# Designing an antibody Fv against an RCK N-terminal domain-containing protein

The target is an RCK N-terminal domain-containing protein from Blastocatellia bacterium, possibly just one domain of it.

Target sequence: MFRRVRHKPKLEDRLKCAWCGDDIADDVELFGIGAKARPDIDLAGQEGTLIDIFLARKDRNVQALVVTRDSPAKREGRDLLFVACGESCAEALRQAVGKEIELA

Starting heavy and light chains, each numbered sequentially: VH: QVQLVQSGSELKKPGASVRISCKASGYIHPLLLINWVRQAPGQGLEWMGWIRLGNGKTTYAQAFTGRFVFSLDTSVNTAYLQINSLEAGDTAVYYCARSENFWMGLMEYWGQGTLVTVSS VL: QSALTQPPSASGSPGQSVTISCTGTSSDIGAYDYVSWYQQHPGSAPKLIIYEVSKRLSGVPDRFSGSKSGNTASLTVSGLQAEDEADYYCSSVTKSKLLVFGGGTKLTVL

Co-folded model of the target and the binder:
Amino acid sequence: MFRRVRHKPKLEDRLKCAWCGDDIADDVELFGIGAKARPDIDLAGQEGTLIDIFLARKDRNVQALVVTRDSPAKREGRDLLFVACGESCAEALRQAVGKEIELA
Amino acid sequence: QVQLVQSGSELKKPGASVRISCKASGYIHPLLLINWVRQAPGQGLEWMGWIRLGNGKTTYAQAFTGRFVFSLDTSVNTAYLQINSLEAGDTAVYYCARSENFWMGLMEYWGQGTLVTVSS
Amino acid sequence: QSALTQPPSASGSPGQSVTISCTGTSSDIGAYDYVSWYQQHPGSAPKLIIYEVSKRLSGVPDRFSGSKSGNTASLTVSGLQAEDEADYYCSSVTKSKLLVFGGGTKLTVL
């Protein structure tokens, strides 16, 4: 189900939409979708990195940020954060991810 | 550990420019925002705006849409505030503060502040 | 920018409770629960103490509490101690995705 990090993100890495894969333009409002990893998934050492999540029902990878230990997202019970470039992509992403991962 | 370290104090004449740096360390990722906050002597806090580390998107408060420029050097995890055409009224402490994109008003980590003095 | 309105000063004796108000509009405090409170001692950077109206940051004593009703947020400091003497700022996020600060309140412990 879940895939491991492709590489650690750097500040020069372009911010991409988790659904369509396009670079997010400077003037676009970002949409966030939070999720909990299942308890058997070990994300230790990957905080602040981008990883690929395989969605079996859609046969596709979507990119997620592994939430950092001392962040507001973590305090709200989120382990993963998906970013979308628009309302349409965000809704598609919520539906697809929500079928495979507990949304938070 | 998360830390923001700012460049040292500056003494400038009116009409000059100044560039303040804010180096971020600890967990760094594309959804971080670096906010800039001004505090003139004896005055309150003024939010100037932010820059998003992942794509360099800037947002400026209305009062700061002219002579104030935010930028990044992503190779060294450093944000910059440049103030052009300095005026005596720009004398202040300038803070950088970190927040995350979806919690924009939550500035949990602050730099130590940089005093800029503009005097003829 | 619309600033949030705070009283310029507040005071109390050790052990008393003091409440600092922060009044905005339906476009900021009234719109969202993105209200934060910052404490600033002289010569130091501001320190976040309360976020999302009422949530204390880790390490902040439970004598600090926050609340909101309508367009007004409140910070209450109970069991007032000498080290609570500081400036306090509220903040909110507007519907236009801009952050605004209150004018600040100087809290004096008598």
């Amino acid at each position: 189900m879940f895939r491991r990090v492709r590489h650690k993100p750097k500040l020069e890495d372009r911010l991409k939409c988790a659904w369509c894969g396009d670079d997010i333009a400077d003037d676009v409002e970002l949409f966030g979708i939070g999720a909990k990893a299942r308890p058997d998934i070990d994300l230790a050492g990957q905080e602040g990195t981008l990883i690929d999540i395989f969605l079996a029902r859609k046969d596709r990878n979507v990119q997620a940020l592994v939430v950092t230990r001392d962040s507001p997202a973590k305090r709200e019970g989120r382990d993963l954060l998906f970013v979308a470039c628009g309302e349409s992509c965000a809704e598609a992403l919520r539906q697809a991810v929500g079928k495979e991962i507990e949304l938070a | 550990q998360v830390q923001l370290v700012q460049s040292g104090s500056e003494l400038k004449k009116p009409g000059a420019s100044v560039r303040i740096s804010c180096k971020a360390s600890g967990y760094i990722h594309p959804l971080l925002l670096i906010n800039w906050v001004r505090q003139a002597p004896g005055q309150g806090l003024e939010w100037m705006g932010w820059i998003r580390l992942g794509n360099g998107k800037t947002t400026y408060a209305q009062a700061f849409t002219g002579r104030f420029v935010f930028s990044l050097d992503t190779s060294v995890n450093t944000a910059y505030l440049q103030i052009n055409s300095l005026e005596a009224g720009d004398t202040a402490v300038y803070y950088c503060a970190r927040s995350e994109n979806f919690w924009m008003g939550l500035m949990e980590y602050w730099g130590q502040g940089t005093l800029v003095t503009v005097s003829s | 920018q619309s600033a949030l309105t705070q009283p310029p000063s507040a005071s109390g004796s050790p052990g008393q409770s003091v409440t600092i108000s922060c009044t905005g509009t339906s476009s900021d405090i009234g719109a969202y629960d993105y209200v934060s409170w910052y404490q600033q001692h002289p010569g130091s950077a501001p320190k976040l103490i309360i976020y999302e109206v009422s949530k204390r940051l880790s390490g902040v004593p439970d004598r600090f509490s926050g609340s909101k009703s309508g367009n007004t947020a409140s910070l209450t400091v109970s069991g007032l101690q000498a080290e609570d003497e500081a400036d306090y700022y509220c903040s909110s996020v507007t519907k236009s995705k801009l952050l605004v600060f209150g004018g600040g309140t100087k809290l004096t412990v008598l």

None of these antibodies has been made or assayed, so all structures and outcomes are computed predictions.

## CDR-H3 and CDR-H2 at the target's helix and loops

Q: What does heavy E108K, in CDR-H3, do to the starting design?

A: The variant ranks far worse. Heavy Glu108 forms a salt bridge with Arg75 on a target helix, whereas the lysine variant cannot be placed reliably on the target. Reversing the charge removes that attraction and probably adds repulsion.

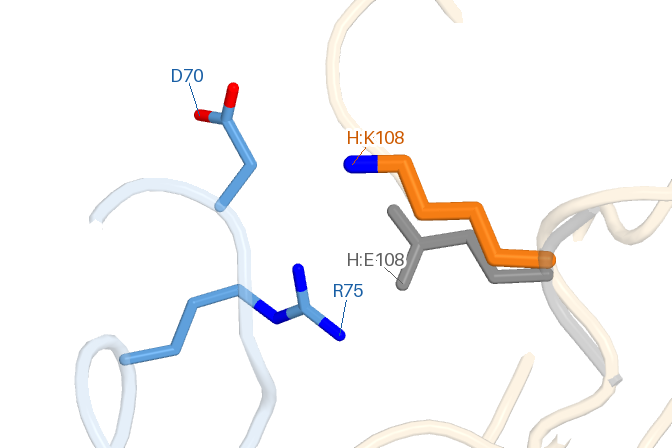
Heavy E108K, laid onto the earlier design's pose near target Asp70 and Arg75, with the old side chain gray, the new one orange and target residues blue. Here and below, any dashes link polar atoms that lie close in one sampled model; a bond that most other predictions lack is treated as absent in the text.

Q: How does heavy R52I in CDR-H2 fare together with heavy W103L in CDR-H3?

A: The calculation strongly disfavors the pair. Heavy Arg52 lies against target Leu30, while heavy Trp103 covers target Pro72, Ala73 and Glu76 and hydrogen-bonds to that glutamate. After the edits, no dependable binding mode emerges. Leucine lacks the indole's broad face and hydrogen-bond donor, which could matter, but the two edits cannot be judged separately.

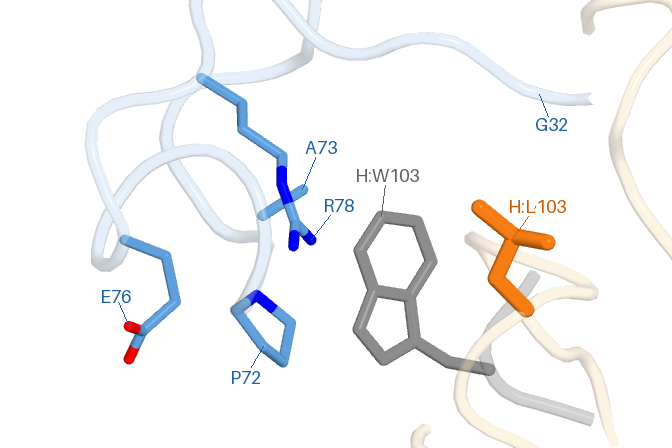
Heavy W103L with target Gly32, Pro72, Ala73, Glu76 and Arg78.

Q: What about heavy R52K alone?

A: It ranks about the same, and the starting design remains the running best. Lysine keeps the positive charge but gives up arginine's steady contact with target Leu30. Elsewhere, heavy Asn55 and Glu100 gain hydrogen bonds to target Asp26 and Ser71, respectively, while heavy Leu53 and Asn77 leave target Leu11. The arginine's contact seems dispensable, or these shifts offset its loss.

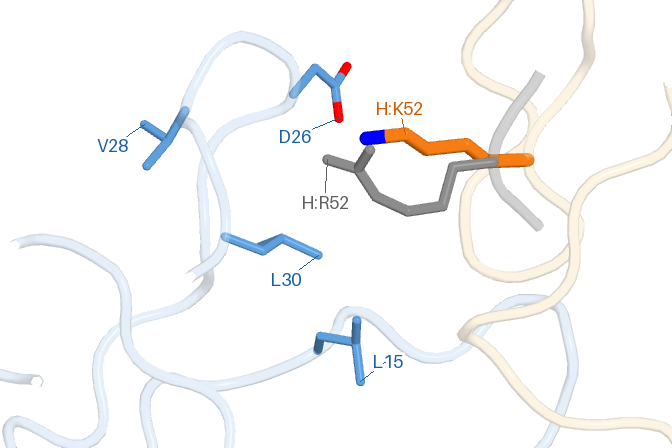
Heavy R52K with target Leu15, Asp26, Val28 and Leu30.

Q: What happens when CDR-H3 takes both heavy E100D and heavy F102T?

A: The modelled interface deteriorates sharply. Heavy Glu100 rests on target Pro72, and heavy Phe102 sits against target Leu30, Phe31, Gly32 and Leu81. The variant finds no convincing position on the target. Aspartate shortens the acid's reach and threonine takes a ring out of a nonpolar patch, so either could be responsible.

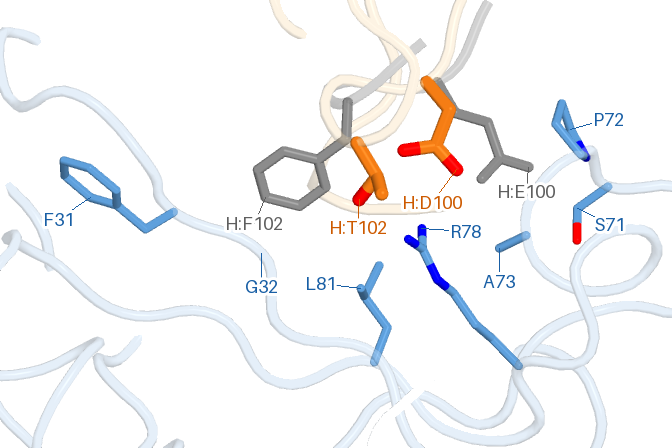
Heavy F102T and E100D with target Phe31, Gly32, Ser71, Pro72, Ala73, Arg78 and Leu81.

## CDR-H1 against the target's strands

Q: How does the design respond to heavy H29I?

A: It ranks far worse. Heavy His29 fits against Gly48 and Leu65 on the target's strands, but with isoleucine the arrangement of the complex becomes uncertain. Although a hydrophobic residue might seem a natural neighbor for leucine, this spot may need histidine's flat shape or its polarity.

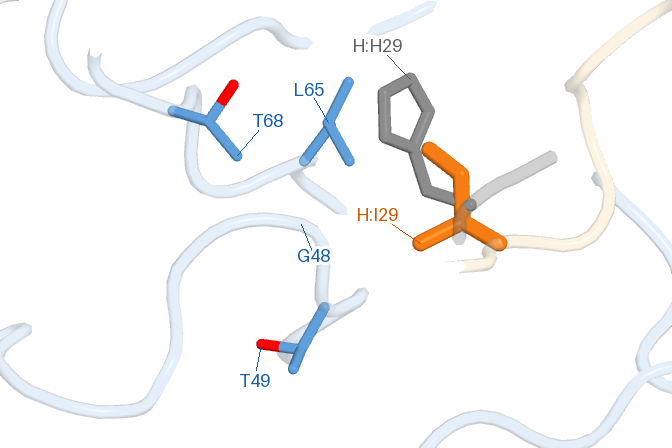
Heavy H29I with target Gly48, Thr49, Leu65 and Thr68.

Q: And heavy H29V, at the same position?

A: This edit is also strongly disfavored. Histidine's contacts with target Gly48 and Leu65 again give way to an unreliable placement. Valine is smaller than isoleucine, so bulk alone is an unlikely cause. Both are nonpolar and branch next to the backbone, and neither mimics an imidazole ring.

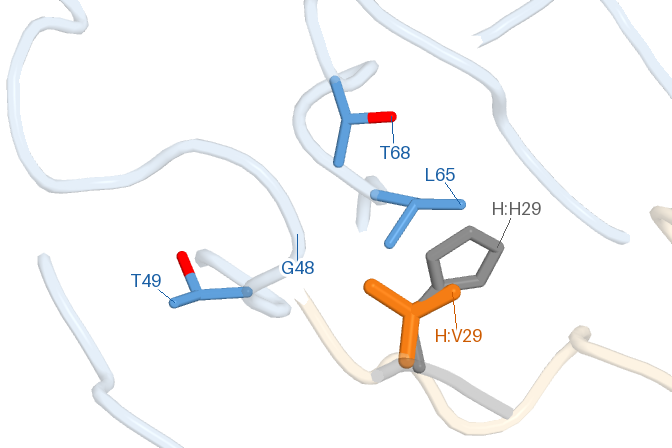
Heavy H29V with target Gly48, Thr49, Leu65 and Thr68.

Q: What does heavy P30I do, one residue along?

A: The modelled interface improves, and this variant becomes the running best. Proline touches target Leu15, while isoleucine keeps that contact and also reaches target Leu50. A longer aliphatic side chain plausibly fills the space between these leucines better, and removing proline may also relax the loop.

Elsewhere, heavy Tyr27 gains contact with target Arg69, heavy Lys57 hydrogen-bonds to the backbone of target Asp26, and heavy Glu100 hydrogen-bonds to target Ser71. Heavy Asn77 loses touch with target Leu11. The variants that follow all carry P30I.

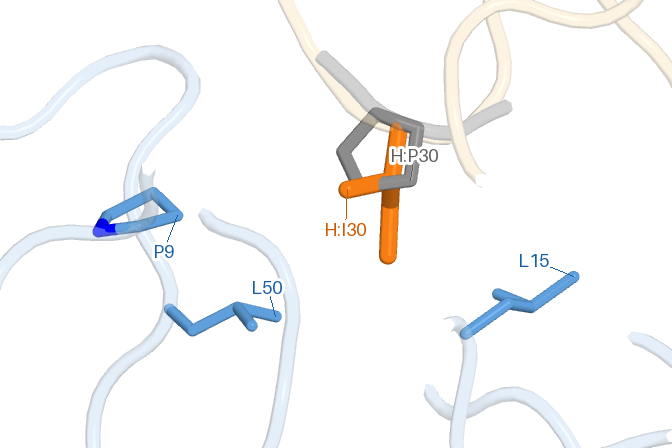
Heavy P30I with target Pro9, Leu15 and Leu50.

Q: How does heavy L31Y combine with heavy Y109N in CDR-H3?

A: The pair ranks worse than the running best and is dropped. Heavy Leu31 meets target Leu65 and Val83, and tyrosine extends this to target Leu15 and Leu30. Heavy Tyr109 only grazes target Asp70, and asparagine makes no lasting contact. Target Asp70 also loses its contact with heavy Val2 and its salt bridge with heavy Arg98. Those losses may outweigh the wider packing, though neither edit can be singled out.

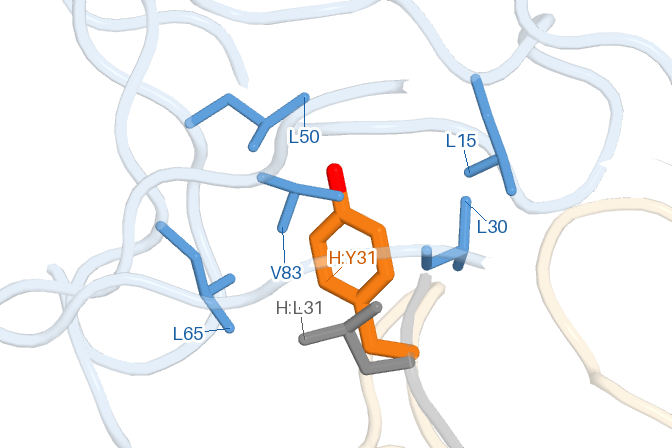
Heavy L31Y with target Leu15, Leu30, Leu50, Leu65 and Val83.

## The nonpolar patch and its charged neighbors

Q: What is the effect of heavy F102T on its own?

A: The calculation strongly disfavors it. In the running best, the phenylalanine lies against target Leu30, Phe31 and Gly32, and with threonine no well-defined complex is predicted. A small polar side chain probably cannot cover this surface. F102T could therefore account for the earlier result with E100D, leaving the aspartate's own effect unknown.

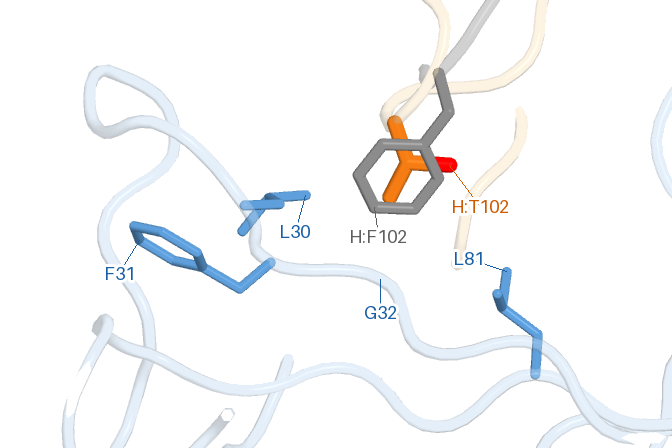
Heavy F102T with target Leu30, Phe31, Gly32 and Leu81.

Q: What follows from heavy E108A?

A: The design ranks far worse. Alanine cannot make glutamate's salt bridge to target Arg75, and the antibody no longer settles clearly on the target. Since alanine brings no positive charge, repulsion need not be the whole explanation for E108K. The glutamate itself appears to contribute.

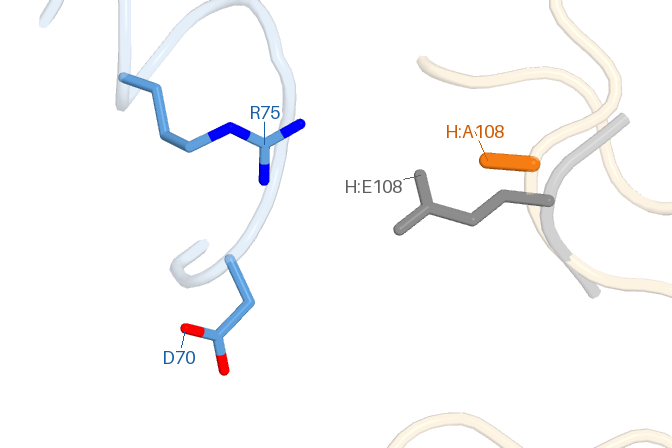
Heavy E108A with target Asp70 and Arg75.

Q: How does heavy L31W fare in CDR-H1?

A: The modelled interface deteriorates greatly. Leucine nestles against target Leu65 and Val83, whereas the tryptophan variant has no trustworthy placement. Its double ring may be too large for the site. The variant containing Tyr31 also ranked worse, consistent with a preference for a compact side chain, although it carried a second edit.

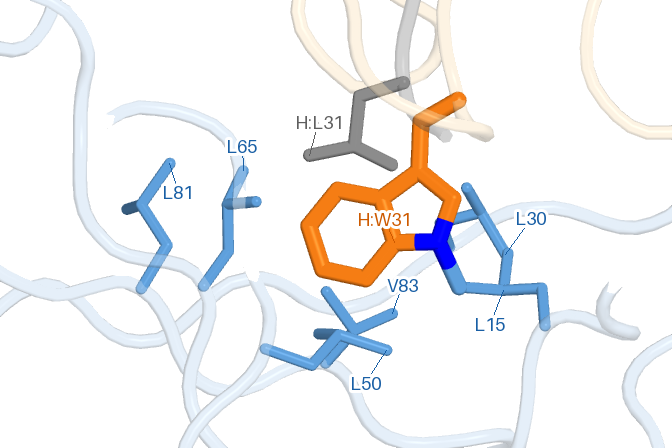
Heavy L31W with target Leu15, Leu30, Leu50, Leu65, Leu81 and Val83.

Q: What does heavy E100Y do in CDR-H3?

A: It ranks far worse. Heavy Glu100 sits close to the like charge of target Asp70, but it also hydrogen-bonds to target Ser71 and lies against Ser71 and Pro72. With tyrosine, the calculation cannot locate the antibody with confidence. Any relief from repulsion may be outweighed by disrupting the hydrogen bond or crowding in a ring.

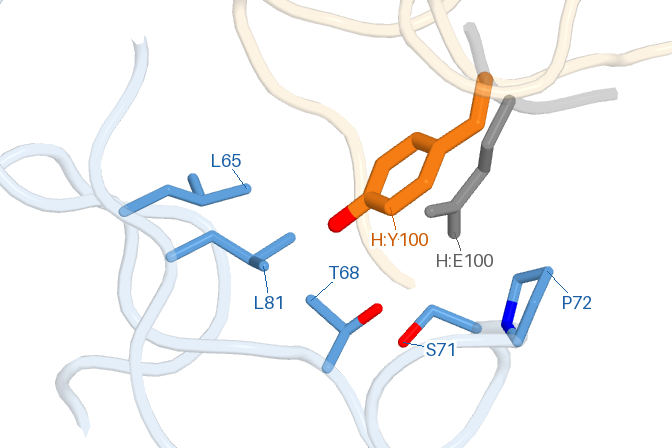
Heavy E100Y with target Leu65, Thr68, Ser71, Pro72 and Leu81.

Q: What about heavy E108D?

A: This variant is strongly disfavored, even though aspartate keeps the salt bridge to target Arg75. Heavy Arg98 trades its salt bridge with target Asp70 for a hydrogen bond to that residue's backbone, heavy Val2 loses Asp70, and heavy Trp103 picks up target Arg78. The shorter acid may hold its partner only by shifting the neighbors. Together, lysine, alanine and aspartate suggest that position 108 needs both glutamate's charge and its length.

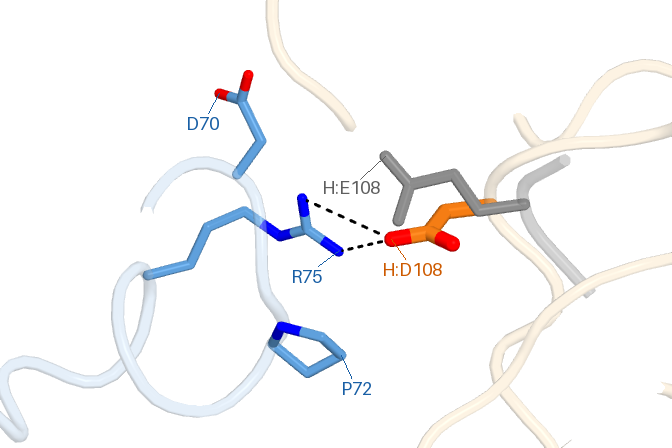
Heavy E108D with target Asp70, Pro72 and Arg75.

Q: What comes of heavy F102Y?

A: It ranks far worse. Phenylalanine's fit against target Leu30, Phe31 and Gly32 is replaced by an uncertain binding mode. Tyrosine preserves the ring, so being aromatic is not enough, and its hydroxyl may lack room or a partner. Taken with threonine, this points to a snug site that prefers a wholly nonpolar ring.

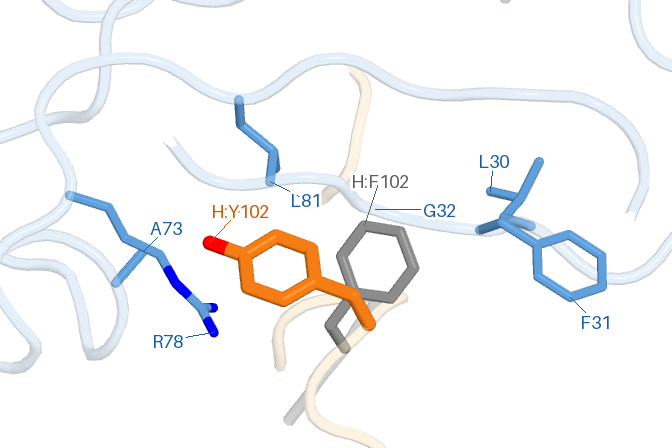
Heavy F102Y with target Leu30, Phe31, Gly32, Ala73, Arg78 and Leu81.

## The rim of the interface

Q: How do heavy Y27W in CDR-H1 and heavy G54D in CDR-H2 work together?

A: The modelled interface deteriorates, and neither edit is kept. Tryptophan retains tyrosine's packing against target Glu47, Thr68 and Arg69 but loses its hydrogen bond to Arg69. Heavy Gly54 skims target Leu11, Asp13, Arg14 and Leu15, and aspartate skims all of these except Arg14. Heavy Lys57 also loses its hydrogen bond to the backbone of target Asp26. The missing bonds or the new acid near target Asp13 could be responsible, but the edits are not separated.

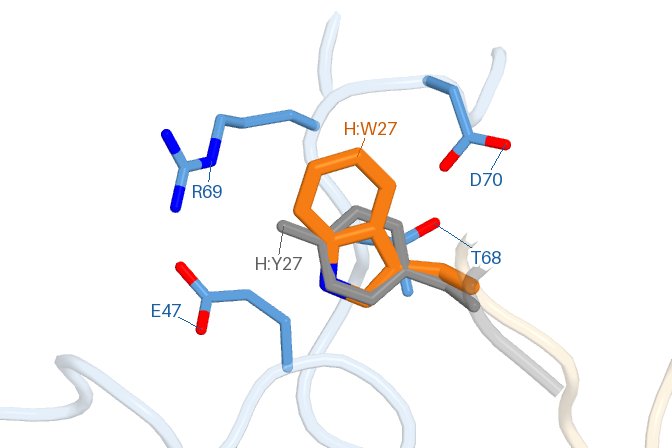
Heavy Y27W with target Glu47, Thr68, Arg69 and Asp70.

Q: What is the result of heavy M107L in CDR-H3?

A: The ranking is essentially unchanged, so the running best keeps its methionine. Neither side chain makes a persistent contact with the target. Exchanging similar hydrophobic residues away from the contact surface probably disturbs little.

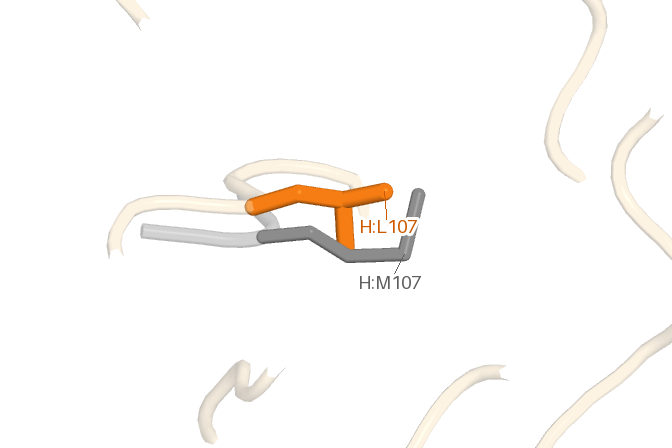
Heavy M107L, with no target residue close enough to be drawn.

Q: What happens with heavy G56S in CDR-H2 plus heavy L106Q in CDR-H3?

A: The calculation favors the pair, and both edits enter the running best. Heavy position 56 has no steady target contact as either glycine or serine. Heavy Leu106 rests on target Pro72, whereas glutamine hydrogen-bonds to target Arg75, whose guanidinium suits an amide oxygen. Heavy Trp103 gains a hydrogen bond to target Glu76 and contact with target Leu81, while light Lys55 loses a salt bridge to Glu76. Glutamine offers the more visible explanation, but serine could act through loop shape, so the credit stays with the pair.

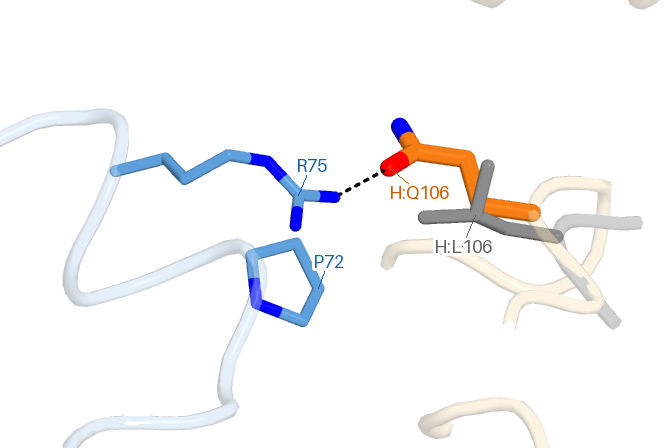
Heavy L106Q with target Pro72 and Arg75.

## The whole complex

The best design overall carries heavy P30I, G56S and L106Q, with the light chain unchanged. It ranks far better than the starting design, and its predicted interface is moderately confident.

Its sequences are: VH: QVQLVQSGSELKKPGASVRISCKASGYIHILLLINWVRQAPGQGLEWMGWIRLGNSKTTYAQAFTGRFVFSLDTSVNTAYLQINSLEAGDTAVYYCARSENFWMGQMEYWGQGTLVTVSS VL: QSALTQPPSASGSPGQSVTISCTGTSSDIGAYDYVSWYQQHPGSAPKLIIYEVSKRLSGVPDRFSGSKSGNTASLTVSGLQAEDEADYYCSSVTKSKLLVFGGGTKLTVL

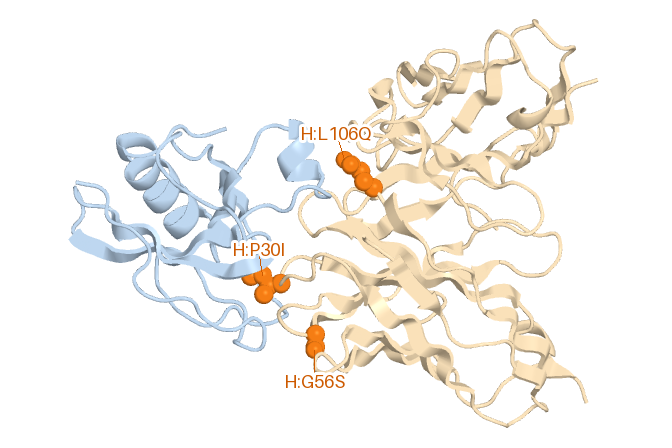
The whole final complex, with the target pale blue, the binder pale orange and side chains that differ from the start as orange spheres.

## What this target wants from a binder

The predictions favor an interface carried mainly by CDR-H1 and CDR-H3. In CDR-H1, they favor the flat ring of heavy His29 against target Gly48 and Leu65, an aliphatic heavy Ile30 reaching target Leu15 and Leu50, and a compact heavy Leu31 on target Leu65 and Val83.

In CDR-H3, they favor the nonpolar ring of heavy Phe102 at target Leu30, Phe31 and Gly32, heavy Glu100 bonding to target Ser71, and the full reach of heavy Glu108 toward target Arg75. Heavy Tyr27 at target Arg69, heavy Trp103 on the target helix, and heavy Gln106 at target Arg75 alongside heavy Ser56 also belong to the favored design, though the evidence for them comes only from paired edits.

Heavy positions 52 and 107 tolerate lysine and leucine, respectively, without a predicted gain. The calculation argues against isoleucine or valine at heavy 29, tryptophan at 31, tyrosine at 100, threonine or tyrosine at 102, and reversing, removing or shortening the acid at 108.